# Fitting a minibinder to a WbuC family cupin

The surface this binder covers centres on an exposed β-strand near the N-terminus of its target, a bacterial cupin fold metalloprotein of the WbuC family. A helix and several loops flank that strand. Nothing here is measured: structures and outcomes alike are computed predictions.

Target sequence: MAAVTYFPGADLIVITPALLAQVKQAAAEEPLRRARLCLHPGPADPLHEMVVAFCRDAYLRPHRHRGKSESFHIIEGELDVIFFDDSGRITRRLELGPVGSGRAFFYRLASHAWHTIVLRTETAVIHETTNGPFNPADCEFAPWSPAPGDRAAVAAFMQRLTQ

Starting minibinder, 85 residues: GMTREEIKERARELVDEVKEEDPDFDFELDEEDFESIVNSMLIFGVEEVLYAEQGTFNGLEYYRFYFKDTEGKENRLAVFAEDGI

The two are predicted to dock like this:
Amino acid sequence: MAAVTYFPGADLIVITPALLAQVKQAAAEEPLRRARLCLHPGPADPLHEMVVAFCRDAYLRPHRHRGKSESFHIIEGELDVIFFDDSGRITRRLELGPVGSGRAFFYRLASHAWHTIVLRTETAVIHETTNGPFNPADCEFAPWSPAPGDRAAVAAFMQRLTQ
Amino acid sequence: GMTREEIKERARELVDEVKEEDPDFDFELDEEDFESIVNSMLIFGVEEVLYAEQGTFNGLEYYRFYFKDTEGKENRLAVFAEDGI
């Protein structure tokens, strides 16, 4: 499936509740069950910032980054970041929610660790920051993770992560 | 603003034009891809879909669409052959 990245042409971007509602609407309609609003001007930019909405059934295949960092700030909803060893065993879980939820609300990851997210609420919204330029070679999918097309394996995998 | 079906029809026309101008460009879009394009543009709303172009970035083929949102601002959307996340 082709990935779709949204590049607004404005120098000043102000994120409002109405705009978040539109990003969440887009996520609900996407086959991947997530939608991304890119705030940077294009893939070549050295700083990538995105507003991302997820539905609970969105599958982010376990992956790791090469030479890049990422940070997440939770705007809405609750989710866990799950870390794995090379065999696919869970080694760490970060429980995240918005400021005031009692959960941590932000993380920065600069290591080459296998990770994914799983939602605790039906939707979640984050602001994500990472290094550019975009290069598909900088993202590696975990070989022990279910292929996206194997819907039964994906569902079982995600259910285990939420237990 | 434009309806979902009007946006989709216009996007198909622009893809056809891009491919006619560069027959060696081999990134194909299916119906589900056009639905995703529409979903992404509708985040801002669409007054007009202006034009499209194609290219390659770090070995990844893409289309880029330019459109005017319902506030009259020019926006752009890139569609890559592979998901990078």

The binder's third strand pairs with the backbone of target Ala3, Thr5 and Phe7. Its second helix lies against target Val4, Tyr6 and the flanking helix, while its Phe57 and Asn58 meet the loop around target Phe134. Each variant is made from the best design so far, called the reference, and compared with it. Swaps always name binder residues.

## S36Y+F80I+I85L

Is S36Y+F80I+I85L likely to gain or lose affinity? It is likely to lose a great deal.

In the reference, binder Ser36 sits against target Val4 and hydrogen-bonds to Glu30. Binder Phe80 contacts target Ala3, Phe7 and Pro43, and binder Ile85 grazes target Arg36. Tyrosine may be too bulky for the serine's place, but the variant cannot be placed reliably on the target, so the cause stays open.

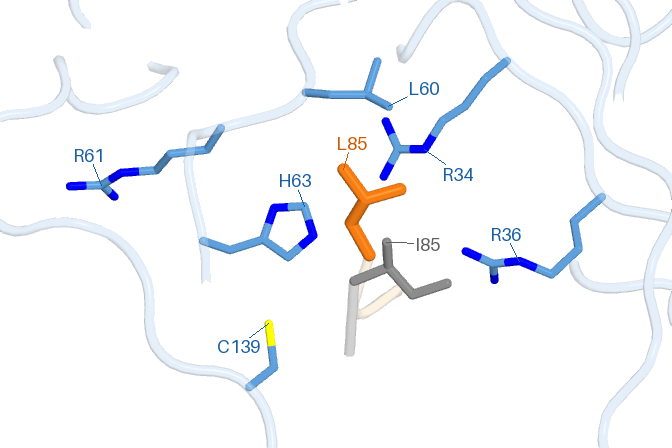
I85L near target Arg34, Arg36 and His63, with the old side chain gray, the new one orange and target residues blue. Here and below, any dashes link polar atoms that lie close in one sampled model; the discussion ignores those that don't recur across predictions.

## S40M+R76H

Does S40M+R76H loosen the binder's hold? No, the predicted hold becomes firmer.

Binder Ser40 only skims target Val4 and Tyr6, whereas the longer methionine reaches Val4, Glu30 and Ala35. Binder His76 keeps the backbone pairing with target Phe7 but loses arginine's contact with Pro41. Filling space with a flexible, nonpolar side chain plausibly outweighs that loss, though neither swap is tested alone. Both carry forward.

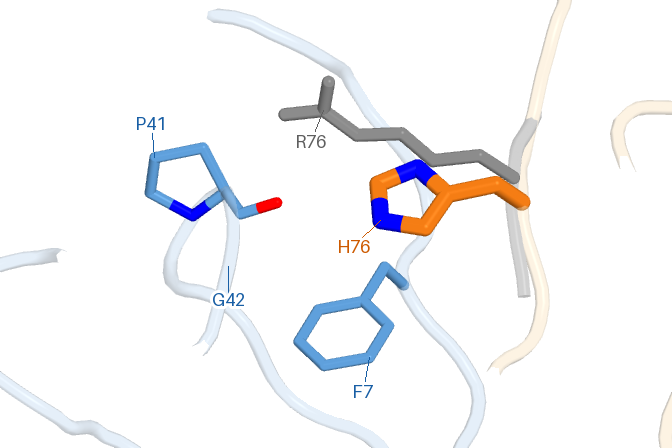
R76H beside target Phe7, Pro41 and Gly42.

## M41L+F44H+L60F

Is M41L+F44H+L60F likely to reinforce the interaction? No, it is likely to undermine it severely.

Binder Phe44 rests against target Tyr6 and Leu19, a hydrophobic patch that the more polar histidine hardly engages. Binder Leu41 loses methionine's faint contact with Tyr6, while binder Phe60 still meets target Phe134 and Pro136. F44H is therefore a reasonable, unproven suspect.

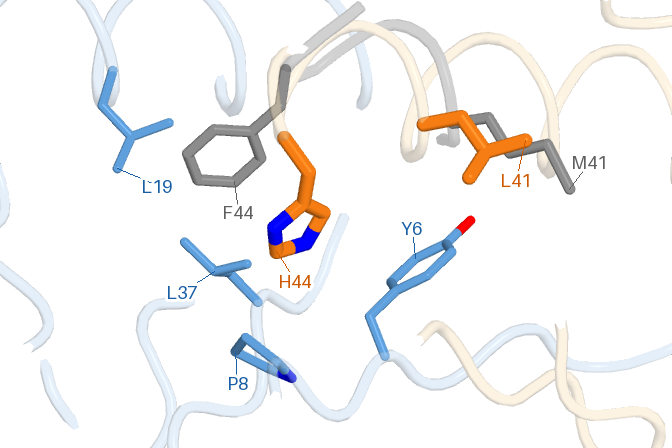
F44H and M41L with target Tyr6, Pro8, Leu19 and Leu37.

## I43L+L77I+I85N

What verdict does I43L+L77I+I85N deserve? A very unfavourable one, as predicted binding falls sharply.

In the reference, binder Ile43 contacts target Tyr6 and Ala26, binder Leu77 meets target Val4, and binder Ile85 lies against target Leu60 and His63. Altered branching at 43 and 77, or polarity at 85, could spoil these fits. With no trustworthy model of the complex, these possibilities cannot be separated.

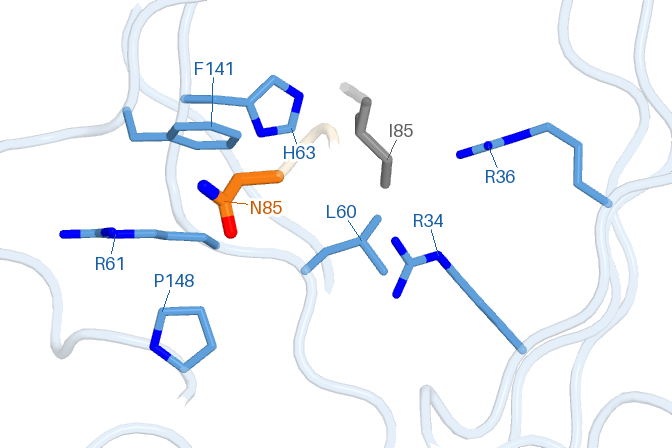
I85N, with the variant laid onto the earlier design's pose, near target Arg36, Leu60 and His63.

## F27N

Is F27N an upgrade or a downgrade for binding? Neither; it is predicted to be a sideways move.

This binder loop position trades target Ala2 for Met1. Other binder residues gain contacts near the target's N-terminus, while several lose touch with its Tyr6. The changes may offset each other, and the aromatic ring seems dispensable. The reference keeps Phe27.

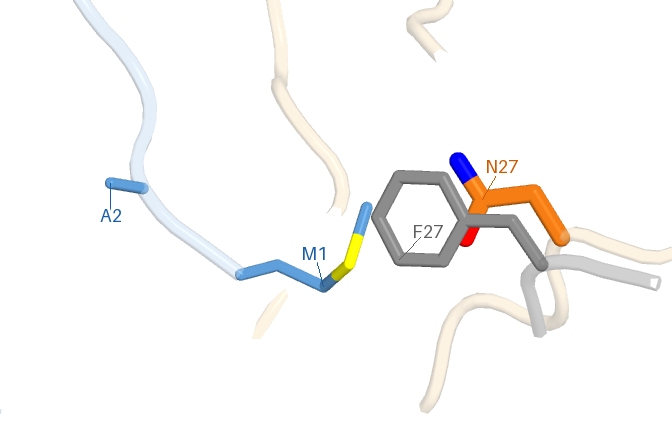
F27N next to target Met1 and Ala2.

## D33E+I43L+K73E

Would D33E+I43L+K73E bind any differently from the reference? Yes, it is predicted to bind far more weakly.

Binder Glu33 settles against target Ala2, and position 73 remains peripheral. Binder Leu43 exchanges target Tyr6 and Ala26 for Gln22, and binder Asn39 and Met40 lose contact with target Glu30. I43L has now appeared in two large losses, suggesting that isoleucine's shape matters, although other swaps accompany it both times.

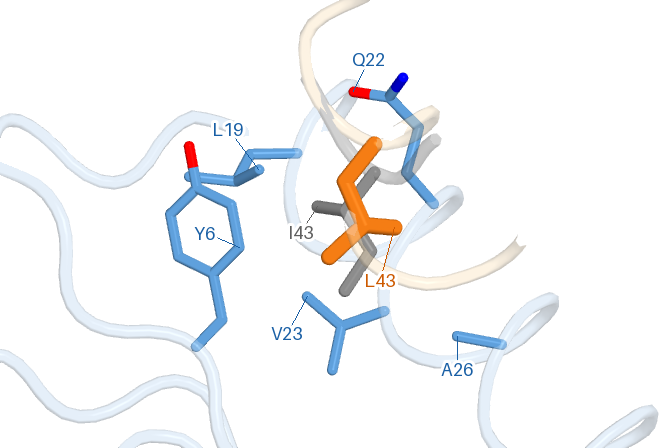
I43L among target Tyr6, Leu19, Gln22, Val23 and Ala26.

## N39I+N58S

Should N39I+N58S gain or lose affinity? A large loss is expected.

Binder Asn39 hydrogen-bonds to target Glu30 and the backbone of Glu29. Isoleucine touches Glu29 but offers this acidic patch no polar group. Binder Ser58 preserves asparagine's backbone bond to target Phe134 and its contact with Asn135. That points tentatively to position 39, though binder contacts with target Ala2, Pro31 and Ala35 also disappear.

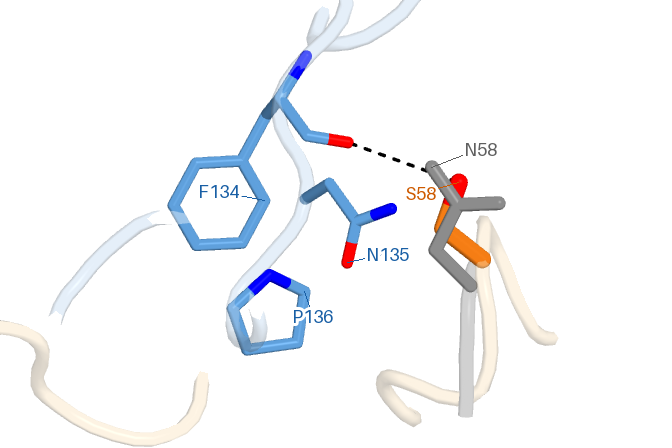
N58S beside target Phe134, Asn135 and Pro136.

## N58Q

Does N58Q reduce how well the binder holds on? Yes, the modelled hold is reduced.

Glutamine contacts target Pro136, giving up asparagine's hydrogen bond to the Phe134 backbone and its contact with Asn135. Both side chains carry an amide, so the extra methylene probably puts that group out of position. Binder Ile85 also shifts from target Leu60 and His63 to Phe134.

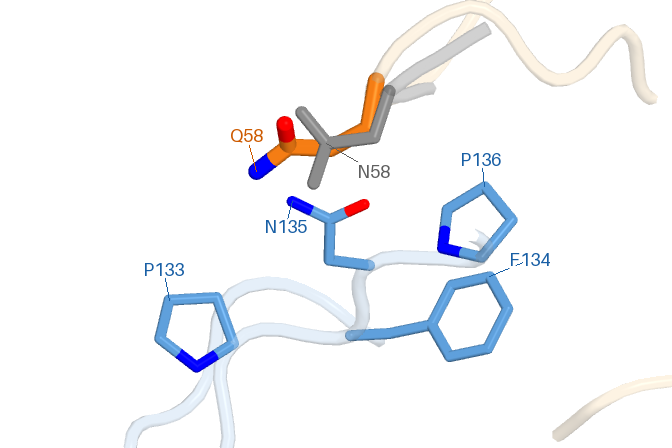
N58Q with target residues Pro133 to Pro136.

## I43F+N75F

Is the interaction likely to be reinforced by I43F+N75F? No, it is likely to be greatly undermined.

Binder Phe43 only brushes target Gln22, abandoning isoleucine's place against Tyr6 and Ala26. Binder Phe75 keeps target Pro8 but also loses Tyr6. One or both rings may be too large for the space around that tyrosine.

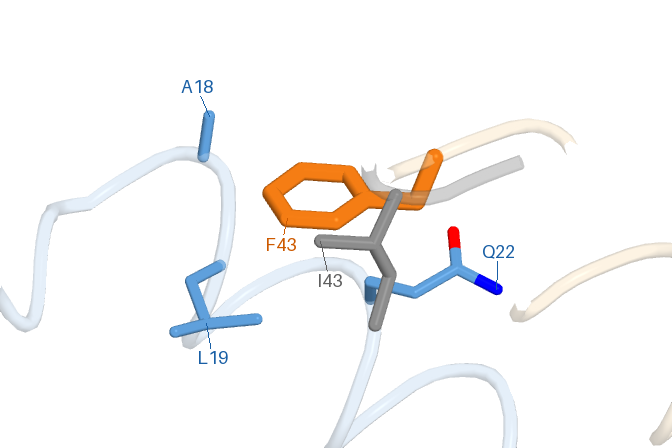
I43F, with the old binder laid onto the new pose, near target Ala18, Leu19 and Gln22.

## L60Y+D83S

What is your verdict on L60Y+D83S? Unfavourable; computed binding goes down.

Binder Asp83 forms salt bridges with target Arg34 and Arg36, which neutral serine cannot replace. Binder Tyr60 retains target Pro136 but loses leucine's contact with Phe134. Either the missing charge or the poorer fit could account for the decline.

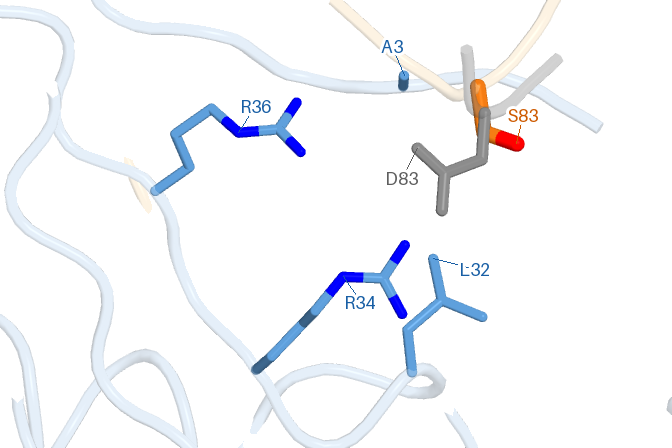
D83S with target Ala3, Leu32, Arg34 and Arg36.

## N75P

For binding, is N75P an upgrade or a downgrade? It is a predicted upgrade.

Proline touches target Tyr6 and Pro8, just as asparagine does. Its ring restricts the backbone, which may steady the loop leading into the binder's pairing strand. Binder Ile43 also gains contacts with target Gln22 and Gln25. Binder Asn39 loses its hydrogen bonds to the target, so those appear not to be essential. N75P joins the reference.

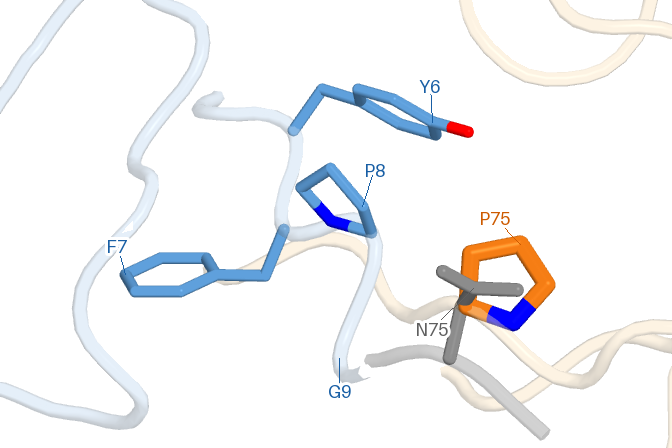
N75P alongside target Tyr6, Phe7, Pro8 and Gly9.

## N58E+H76K

Would N58E+H76K change binding relative to the reference? Yes, it is expected to be weaker.

Binder Lys76 keeps the pairing with target Phe7 and adds a hydrogen bond to the Pro41 backbone. Binder Glu58, however, loses the bond to target Phe134 and only skims that loop. Glutamate is as long as glutamine and lacks an amide donor, so the result echoes N58Q without isolating the cause.

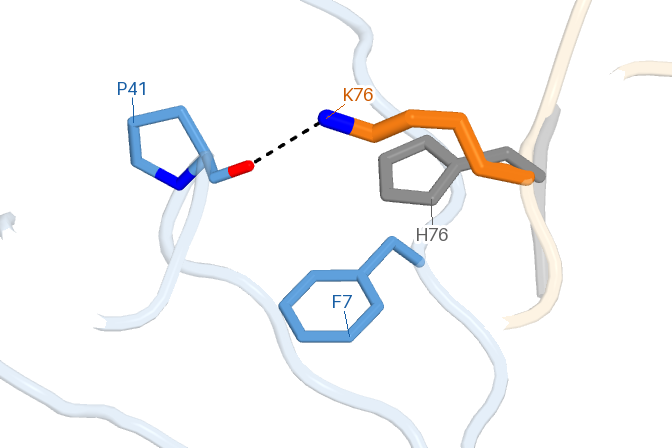
H76K with target Phe7 and Pro41.

## L60M+F80N+A81M

Is affinity likely to rise or fall with L60M+F80N+A81M? It is likely to rise.

Binder Met60 keeps leucine's contact with target Phe134. Binder Asn80 keeps the pairing with target Ala3, a backbone interaction that needs no aromatic ring. Binder Met81 rests against target Met1, which alanine scarcely reaches, and binder Asp33 gains a hydrogen bond to the target's Ala2 backbone. A closer grip on the N-terminus may explain the gain, but no single swap can claim it. All three carry forward.

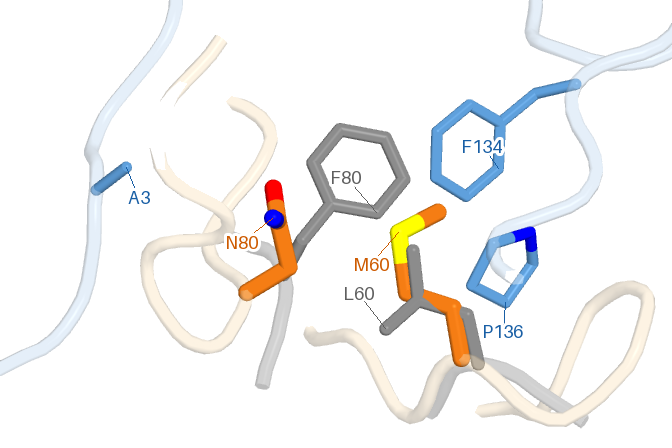
F80N and L60M with target Ala3, Phe134 and Pro136.

## F44Y+F57L+N80Y

Does F44Y+F57L+N80Y weaken the binder's hold? Yes, the predicted hold slackens.

Binder Tyr44 keeps target Tyr6 and Leu19 but loses Gln22 and Val23. The smaller binder Leu57 keeps target Pro43 and Phe134 but loses Ala44 and Pro133. Position 80 pairs with target Ala3 as before, so thinner packing at one or both phenylalanine sites is a plausible explanation.

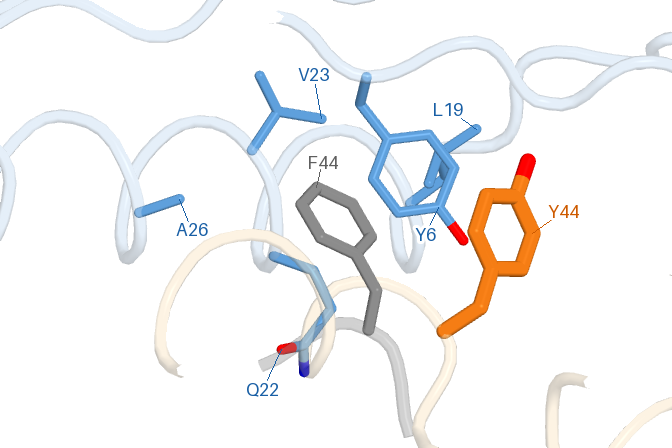
F44Y among target Tyr6, Leu19, Gln22, Val23 and Ala26.

## V79N

Is V79N likely to strengthen the interaction? No, it is likely to undermine it.

Binder Val79 lies against target Val4 across the paired strands, whereas asparagine makes only glancing contact there. Valine is nonpolar and β-branched, which suits both that neighbour and a strand backbone. New contacts from binder residues 80 to 82 apparently fail to compensate, and the reference keeps Val79.

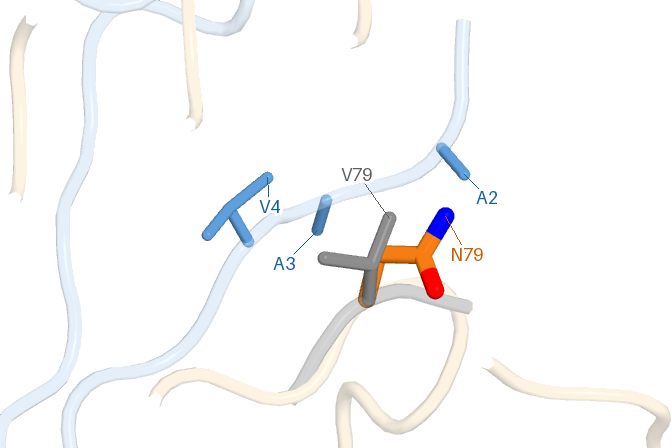
V79N opposite target Ala2, Ala3 and Val4.

## The resulting design and the target's preferences

The best design carries S40M+L60M+N75P+R76H+F80N+A81M. It is predicted to bind far better than the start, with a confidently modelled interface.

Final sequence: GMTREEIKERARELVDEVKEEDPDFDFELDEEDFESIVNMMLIFGVEEVLYAEQGTFNGMEYYRFYFKDTEGKEPHLAVNMEDGI

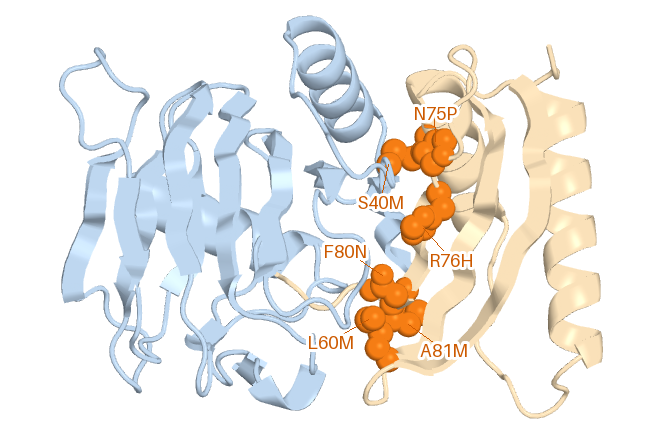
The whole final complex, with the target pale blue, the binder pale orange and side chains that differ from the start as orange spheres.

The predictions favour a binder strand whose positions 76, 78 and 80 pair with the backbone of target Phe7, Thr5 and Ala3. Proline at 75 and valine at 79 have the clearest support, because single swaps test them. Positions 76 and 80 can keep their pairing with varied side chains.

On the binder's helix, they favour nonpolar residues of a particular fit: Met40 against target Val4, Ile43 against the target's helix, and Phe44 against target Tyr6 and Leu19. Around target Phe134, they favour the binder's broad Phe57, short hydrogen-bonding Asn58 and aliphatic Leu60 or Met60. Binder Met81 extends the interface to target Met1.

The predictions argue against glutamine at 58 and asparagine at 79. Less certainly, since the swaps come in groups, they disfavour tyrosine at 36, isoleucine at 39, leucine or phenylalanine at 43, polar rings at 44, leucine at 57, glutamate at 58, aromatics at 60 and losing the charge at 83.